# Editing a nanobody against a Polaribacter thioredoxin domain protein

A surface that mixes exposed tryptophans with charged side chains poses a chemical problem: a binder must cover the nonpolar rings without burying nearby charges unpaired. The target here, a thioredoxin domain-containing protein from Polaribacter, presents such a surface to a nanobody. All structures and outcomes below are unverified predictions, computed rather than measured.

Target sequence: MAMKKQILMFVIVFNSLITSYAQNNPVPEYLENNTFSKELLSFKMTNLEGKVVSLGEVLELHKGKKVVIDFWASWCRDCILDVPAAKKLKRKTINTDYVYISLDKDIERWKRAITYWKIKGDHYYIKEGWENELSKYVDLDWIPRYIVLDEAGVIKLPKALKISDKEIKEIVD

Starting nanobody: DVQLQESGGGLVQAGGSLRLSCAASGSTISDYNTGWWRQAPGKEREFVARITISGRIKLADSVKGRFTISIDSAENTLALQMNRLKPEDTAVYYCFAIYDGDYWGQGTQVTVSS

Computed backbone of the complex, before any changes:
């Protein structure tokens, strides 16, 4: 009850600043300069060895480094077209980790694509595909989708659709 | 596999309205995340609107309050109702569908004259 009054006042002030900044970048405002919610840290993904890990475990592995999260699939043309630019960025950003989260349902195709395109990084897939709690939380509706975290796991860029986006480079370079 | 074909583009005066349609064949359109991108000459493509498989709608800030996106399940079509059109809305509009592949229509031209 008292929380509704505080939220409304906070939203009004916060919303006017964020609306001015994010006019052409329609993401949920709770993603801006925030960590992933505590409830989401238990979200499960599967690695290349077939082991189930939590989002929280993955984020902890990368604490102390900036992280580019890359939502992709082996069937995604725009994702594959970004690979050369991603390789170039990786060579320039040795203190940045690249975490790949695939929506592939064909696991063998997924593994072959990583090998063929030589996609270096930390690789996971989501068995449920598009409809899952992580995708809902980040409002995932298109791939490739990039999210950039700082060294503390704070979301500094909640949405980019090209690895060459200037905002990615401004954070990780 | 889904095939997409846009229709409904054309020339309209500023302040006018157009309704774009995207007919899907080969698959049910509501099984995909679907929507519209647009591209003006010399510019990068720009997100316009989409509906996810779960029915979540998002519109670009530049079109909120003017555009409405919907699916007609009986006709297997995605629609974009565009009201209070501005010259800035002039572009080729592309329908998309994405889930286990990414599919695009060929585009339909929308021209808004002053």

Numbering is sequential along each chain and follows no antibody scheme. Initially, the binder's CDR3 and framework meet target W75, W130 and W142, while its basic CDR2 faces target D139 and D141. Each trial edits the incumbent, the best design so far.

## Trial 1: R56Y, Y99I, D100Y

For R56Y, Y99I and D100Y, the prediction is binding greatly weakened relative to the incumbent. In CDR2, binder R56 forms a salt bridge with target D139. In CDR3, Y99 rests on target W130 and hydrogen bonds to K105, while D100 only grazes target W75. Isoleucine lacks tyrosine's ring and hydroxyl, but the variant has no reliable pose in which to check the consequences.

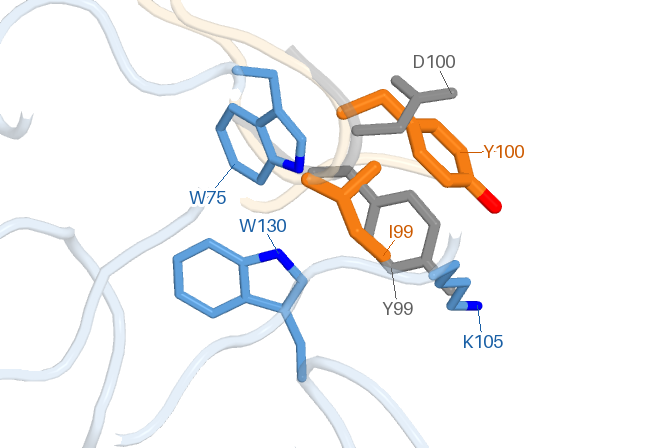
Y99I and D100Y on the earlier pose near target W75, K105 and W130, with old side chains gray, new ones orange and target residues blue. Each close-up shows one of several predicted models, with close polar atoms joined by dashes; a bond that most other predictions lack is treated as absent in the text.

## Trial 2: N33A, S54T, K58R

Bearing N33A, S54T and K58R, the binder is predicted to bind much less strongly. Binder N33 in CDR1 and S54 in CDR2 contribute little contact. K58, also in CDR2, pairs with target D139 and hydrogen bonds to the P26 backbone, though it lies near the like-charged target K159. Arginine keeps the charge in a bulkier form, and with no dependable pose the cause remains open.

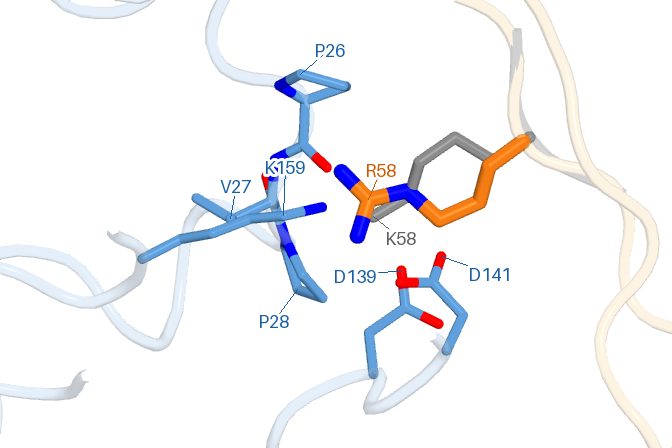
K58R on the earlier pose, near target P26, D139, D141 and K159.

## Trial 3: I98Y, Y99E, D102M

Model output for I98Y, Y99E and D102M indicates severely impaired binding, with no settled placement. In CDR3, binder I98 nestles among target W75, W130 and W142, while D102 skims target W75, C76 and R77. Tyrosine may crowd the tryptophans, and glutamate at 99 is a poor cover for an indole ring.

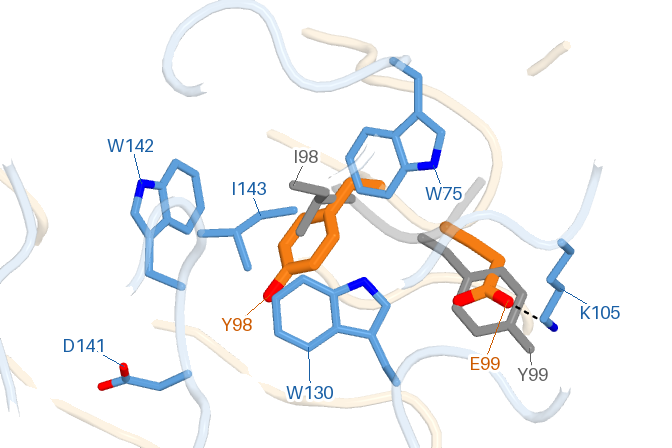
I98Y and Y99E among target W75, K105, W130 and W142.

## Trial 4: T52E, L59P, I98V

With T52E, L59P and I98V, the predicted association deteriorates sharply, and the pose is uncertain. In CDR2, binder T52 brushes target D141 and L59 brushes target P26. Glutamate could repel that aspartate, proline restricts the backbone, and valine offers the tryptophans one carbon less. Any of these could matter.

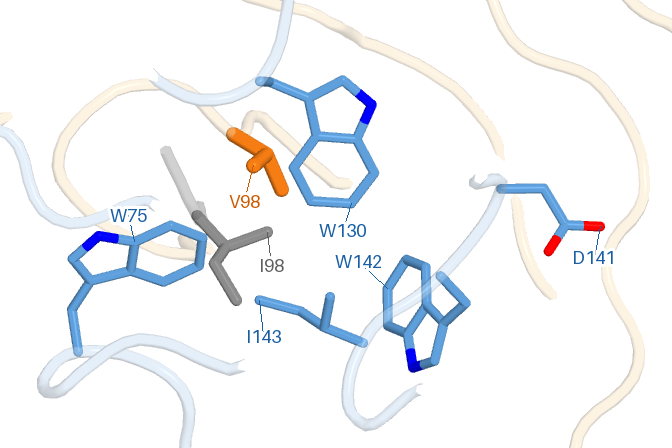
I98V beside target W75, W130 and W142.

## Trial 5: K58S, F96L, G101L

After K58S, F96L and G101L, the binder is expected to bind far more loosely. Serine cannot keep the salt bridge from binder K58 to target D139. In CDR3, leucine replaces the F96 ring lying against target W142, and another replaces the flexible G101 beside target W75. No trustworthy pose emerges to separate these effects.

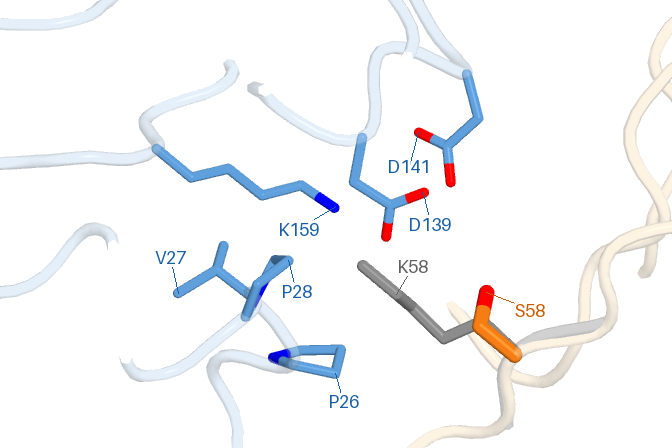
K58S on the earlier pose, near target P26, D139 and K159.

## Trial 6: I53R, F96M, Y99R

For I53R, F96M and Y99R, the prediction is weakened binding relative to the incumbent. Binder I53 in CDR2 leans on target E131, and F96 and Y99 cover target W142 and W130. Arginine at 53 could pair with the glutamate, whereas at 99 it might repel target K105. The variant cannot be placed with confidence, so both ideas remain conjecture.

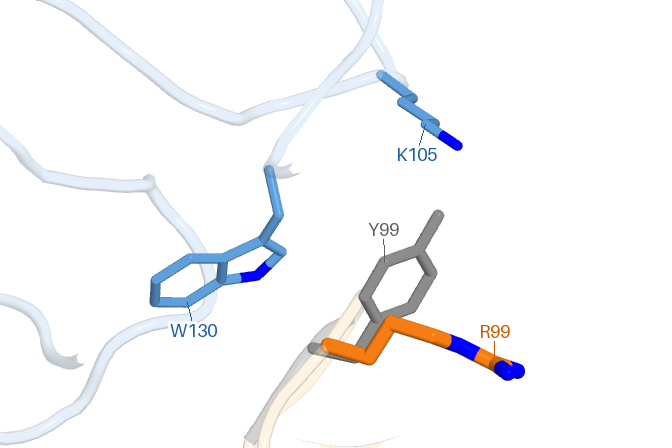
Y99R near target K105 and W130.

## Trial 7: I53T, F96S, G101E

Bearing I53T, F96S and G101E, the binder has much weaker predicted binding and no credible pose. Smaller, polar residues replace binder I53 and F96, which touch target E131 and W142, and a charge arrives beside target W75. The contacts single out no cause, and the starting design remains the incumbent.

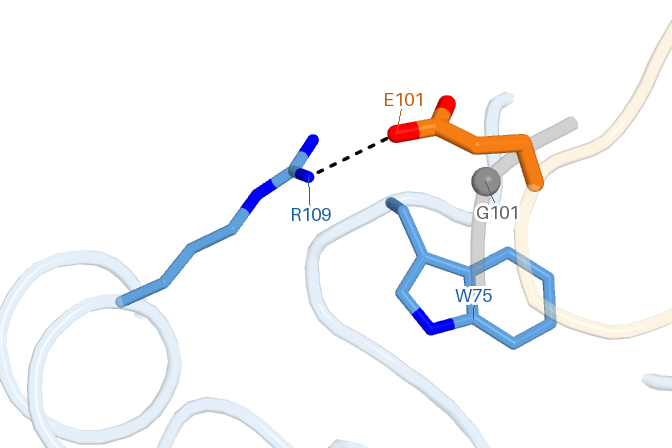
G101E near target W75 and R109.

## Trial 8: D31K, K58G, D102H

Model output for D31K, K58G and D102H indicates greatly improved binding. Where binder D102 only skimmed the surface, histidine lies against target C76 and W142 and hydrogen bonds to the I143 backbone. A largely neutral ring plausibly suits this spot near target D78 better than a carboxylate does.

Glycine at binder 58 gives up the lysine's contacts but also its proximity to the positive target K159. Position 31, in CDR1, has no steady contact before or after. As the pose shifts, binder I53 reaches target W130 and framework R45 loses its salt bridge to target D78. No edit can take sole credit, and all three are carried forward in the new incumbent.

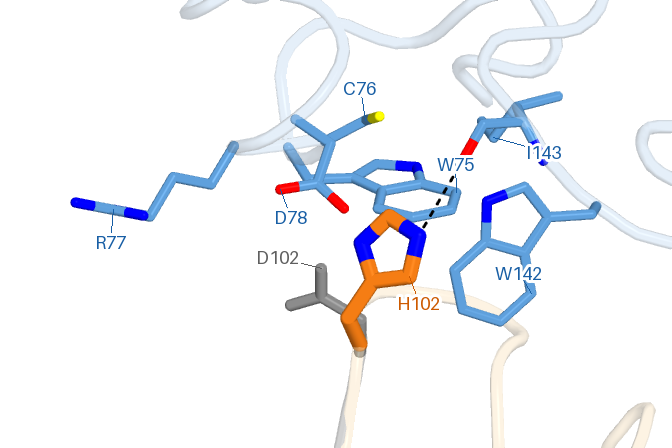
D102H near target C76, D78, W142 and I143, with the old binder laid onto the new pose.

## Trial 9: T52A, F96V, Y99L

With T52A, F96V and Y99L, the computed association deteriorates markedly. Binder A52 remains peripheral, and V96 still touches target W142. L99 stays on target W130 but loses the hydrogen bonds to it and to K105. The pose moves, taking binder I53 off target W130 and E131 and binder I98 off target W75. Contacts gained elsewhere apparently do not compensate.

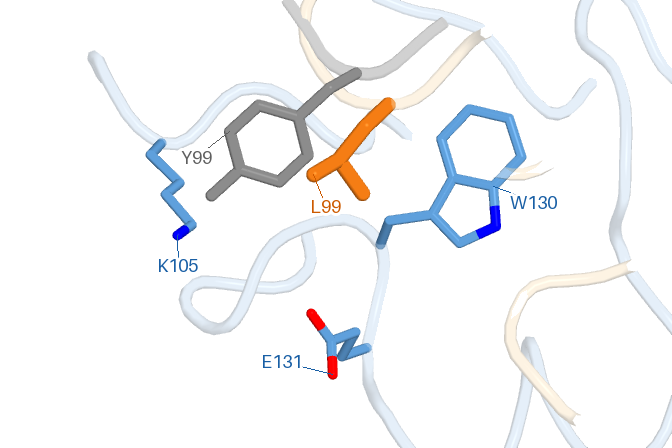
Y99L near target K105, W130 and E131.

## Trial 10: T52I, L59M, Y99M

After T52I, L59M and Y99M, the binder is predicted to bind more loosely. Binder I52 gains contact with target D141, and M59 stays marginal. M99 retains the backbone hydrogen bond to target W130 but loses the packing there and the bond to K105. Binder I53 also leaves W130, so poorer coverage of that ring may explain the decline.

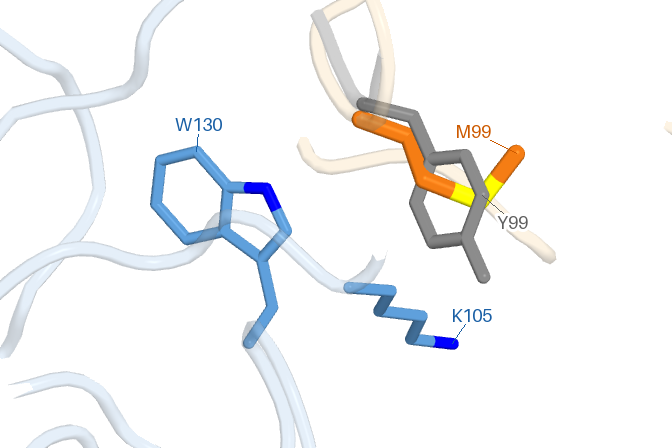
Y99M near target K105 and W130.

## Trial 11: R56F, L59F, G101D

For R56F, L59F and G101D, the prediction is binding much weakened relative to the incumbent. Binder R56 pairs with target D139 and hydrogen bonds to the L140 backbone, whereas phenylalanine merely grazes this polar patch. Binder F59 finds no steady partner, D101 stays at the edge of target W75, and framework F47 slips off target N25. The added rings seem to bring bulk without useful packing.

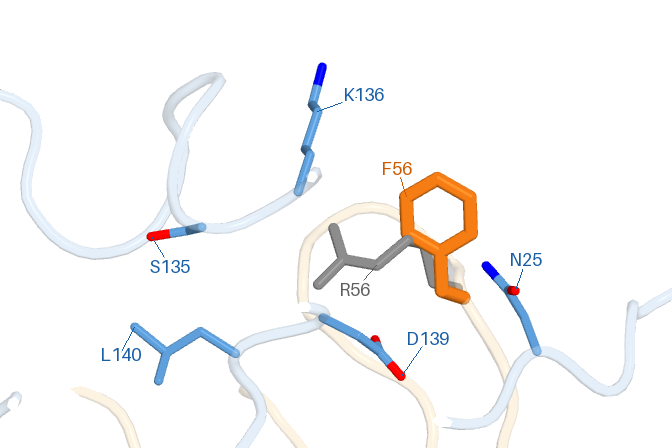
R56F near target N25, K136, D139 and L140.

## Trial 12: R50E, I53L, H102W

Bearing R50E, I53L and H102W, the binder is expected to bind far less strongly, and its placement is unresolved. Binder R50 in CDR2 bridges target D139 and D141, so glutamate probably turns attraction into repulsion. Leucine reshapes the side chain touching target W130 and E131, and tryptophan may be too large for the histidine's niche.

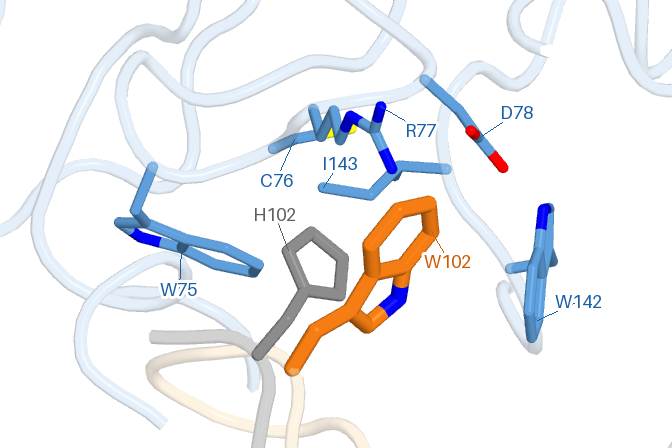
H102W near target C76, W142 and I143.

## Trial 13: R56Q, L59F, Y99V

Model output for R56Q, L59F and Y99V indicates strongly impaired binding. Binder Q56 trades the arginine's polar contacts for packing on target P28, and F59 again lacks a partner. V99 keeps its contacts with target W130 but loses the bond to K105. The pose shifts, and these changes do not clearly account for so large a decline.

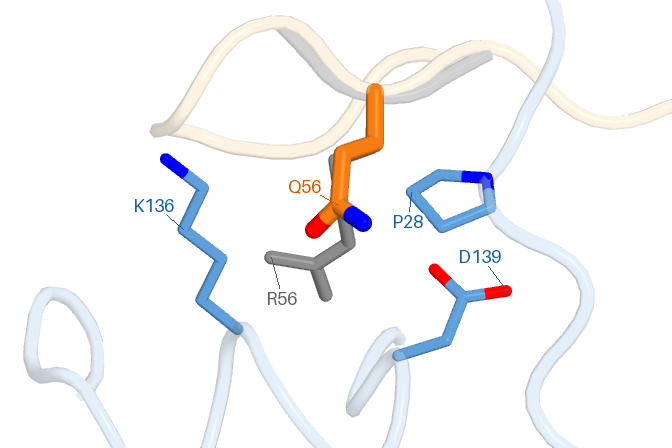
R56Q near target P28, K136 and D139, with the old binder laid onto the new pose.

## Trial 14: R56V, F96T, H102Q

With R56V, F96T and H102Q, the predicted association improves. Binder Q102 preserves the histidine's contacts and adds hydrogen bonds to the target R77 and D78 backbone and to the D78 side chain. An amide both donates and accepts hydrogen bonds, which plausibly suits this polar niche. Binder T96 still touches target W142, while V56 makes no steady contact.

In the shifted pose, binder W37 meets target W142 and R45 regains target D78. Binder I53 leaves target W130, Y99 loses its backbone bond there, and R50 approaches target K159. That approach and the loss of R56 also occur in poorer variants, so neither alone explains those results. All three edits pass into the new incumbent, their separate contributions unknown.

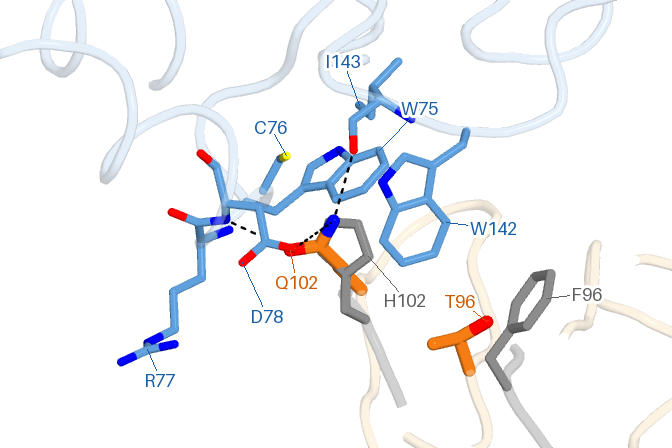
H102Q and F96T near target C76, R77, D78, W142 and I143.

## Trial 15: R50K, G58F, T96R

After R50K, G58F and T96R, the binder is predicted to bind far more loosely, with no convincing pose. Lysine keeps the charge of binder R50, which faces target D139 and D141, but changes its geometry. Phenylalanine adds bulk near target P26, and arginine brings a long, charged chain to target W142. Crowding is a possible cause.

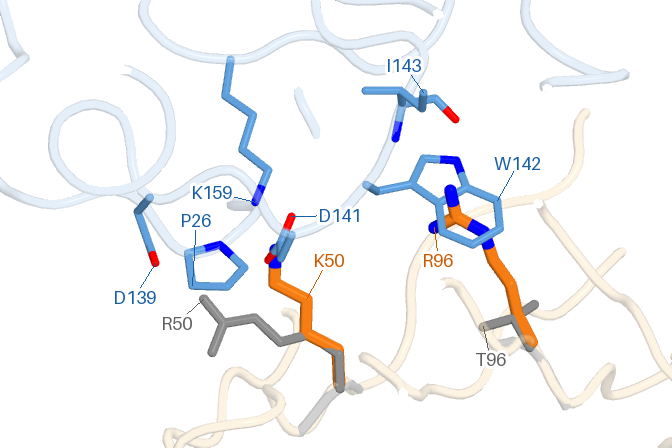
R50K and T96R on the earlier pose, near target D139, D141, W142 and K159.

## Trial 16: N33P, R50T, D100N

For N33P, R50T and D100N, the prediction is binding essentially unchanged relative to the incumbent, which stays. Binder T50 gives up the salt bridges but hydrogen bonds to target D141, touches target Y30 and avoids the like-charge contact with K159. Binder P33 keeps target D141 and adds W130, while N100 remains peripheral. Binder T52 gains target D139 as F47 loses target P26, so gains and losses appear to cancel.

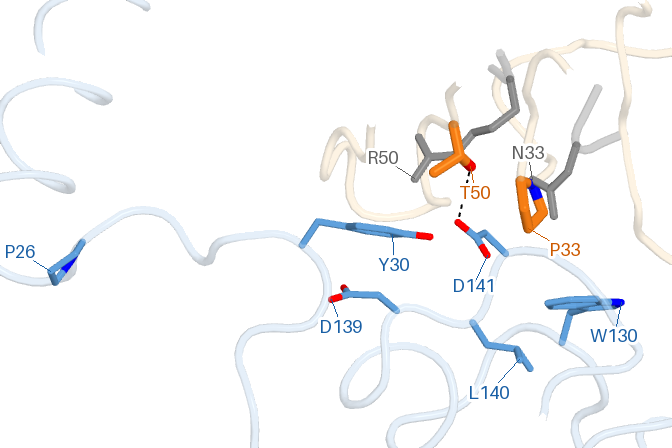
R50T and N33P near target Y30, W130, D139 and D141.

## The resulting design

The best design comes from trial 14 and differs from the start by D31K, R56V, K58G, F96T and D102Q. Its predicted binding is far better than the start's, and its interface is modelled with confidence.

Final nanobody: DVQLQESGGGLVQAGGSLRLSCAASGSTISKYNTGWWRQAPGKEREFVARITISGVIGLADSVKGRFTISIDSAENTLALQMNRLKPEDTAVYYCTAIYDGQYWGQGTQVTVSS

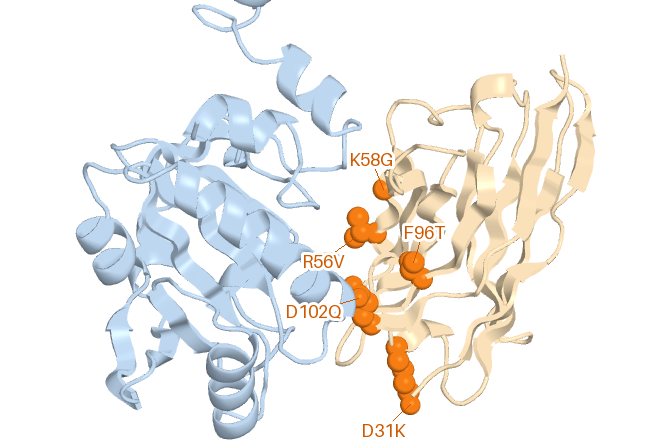
The whole final complex, with the target pale blue, the binder pale orange and side chains that differ from the start as orange spheres.

## What this target wants

The predictions favor covering the target's tryptophans. Binder I98 touches W75, W130 and W142, while binder W37, T96 and W104 surround W142. Binder Y99 lies on target W130 and, in the final pose, hydrogen bonds to E131. Every variant replacing I98 or Y99 fares worse, though always alongside other edits, so isoleucine and tyrosine are the safer choices. Position 96 need not be aromatic, but threonine is the only replacement found in an improved design.

At binder 102, the predictions favor a medium-sized hydrogen bonding side chain, particularly glutamine, that reaches the target backbone at R77, D78 and I143. Binder R45 and W104 supply further partners for target D78. Binder 50 needs a polar partner for target D141: arginine serves, as does threonine with its accompanying edits, but the lysine variant fares poorly.

Binder 56 and 58 can give up their salt bridges, although not every smaller replacement accompanies a gain. The predictions argue for avoiding acids that face target D139 and D141, and large rings at binder 56, 58, 59, 98 and 102.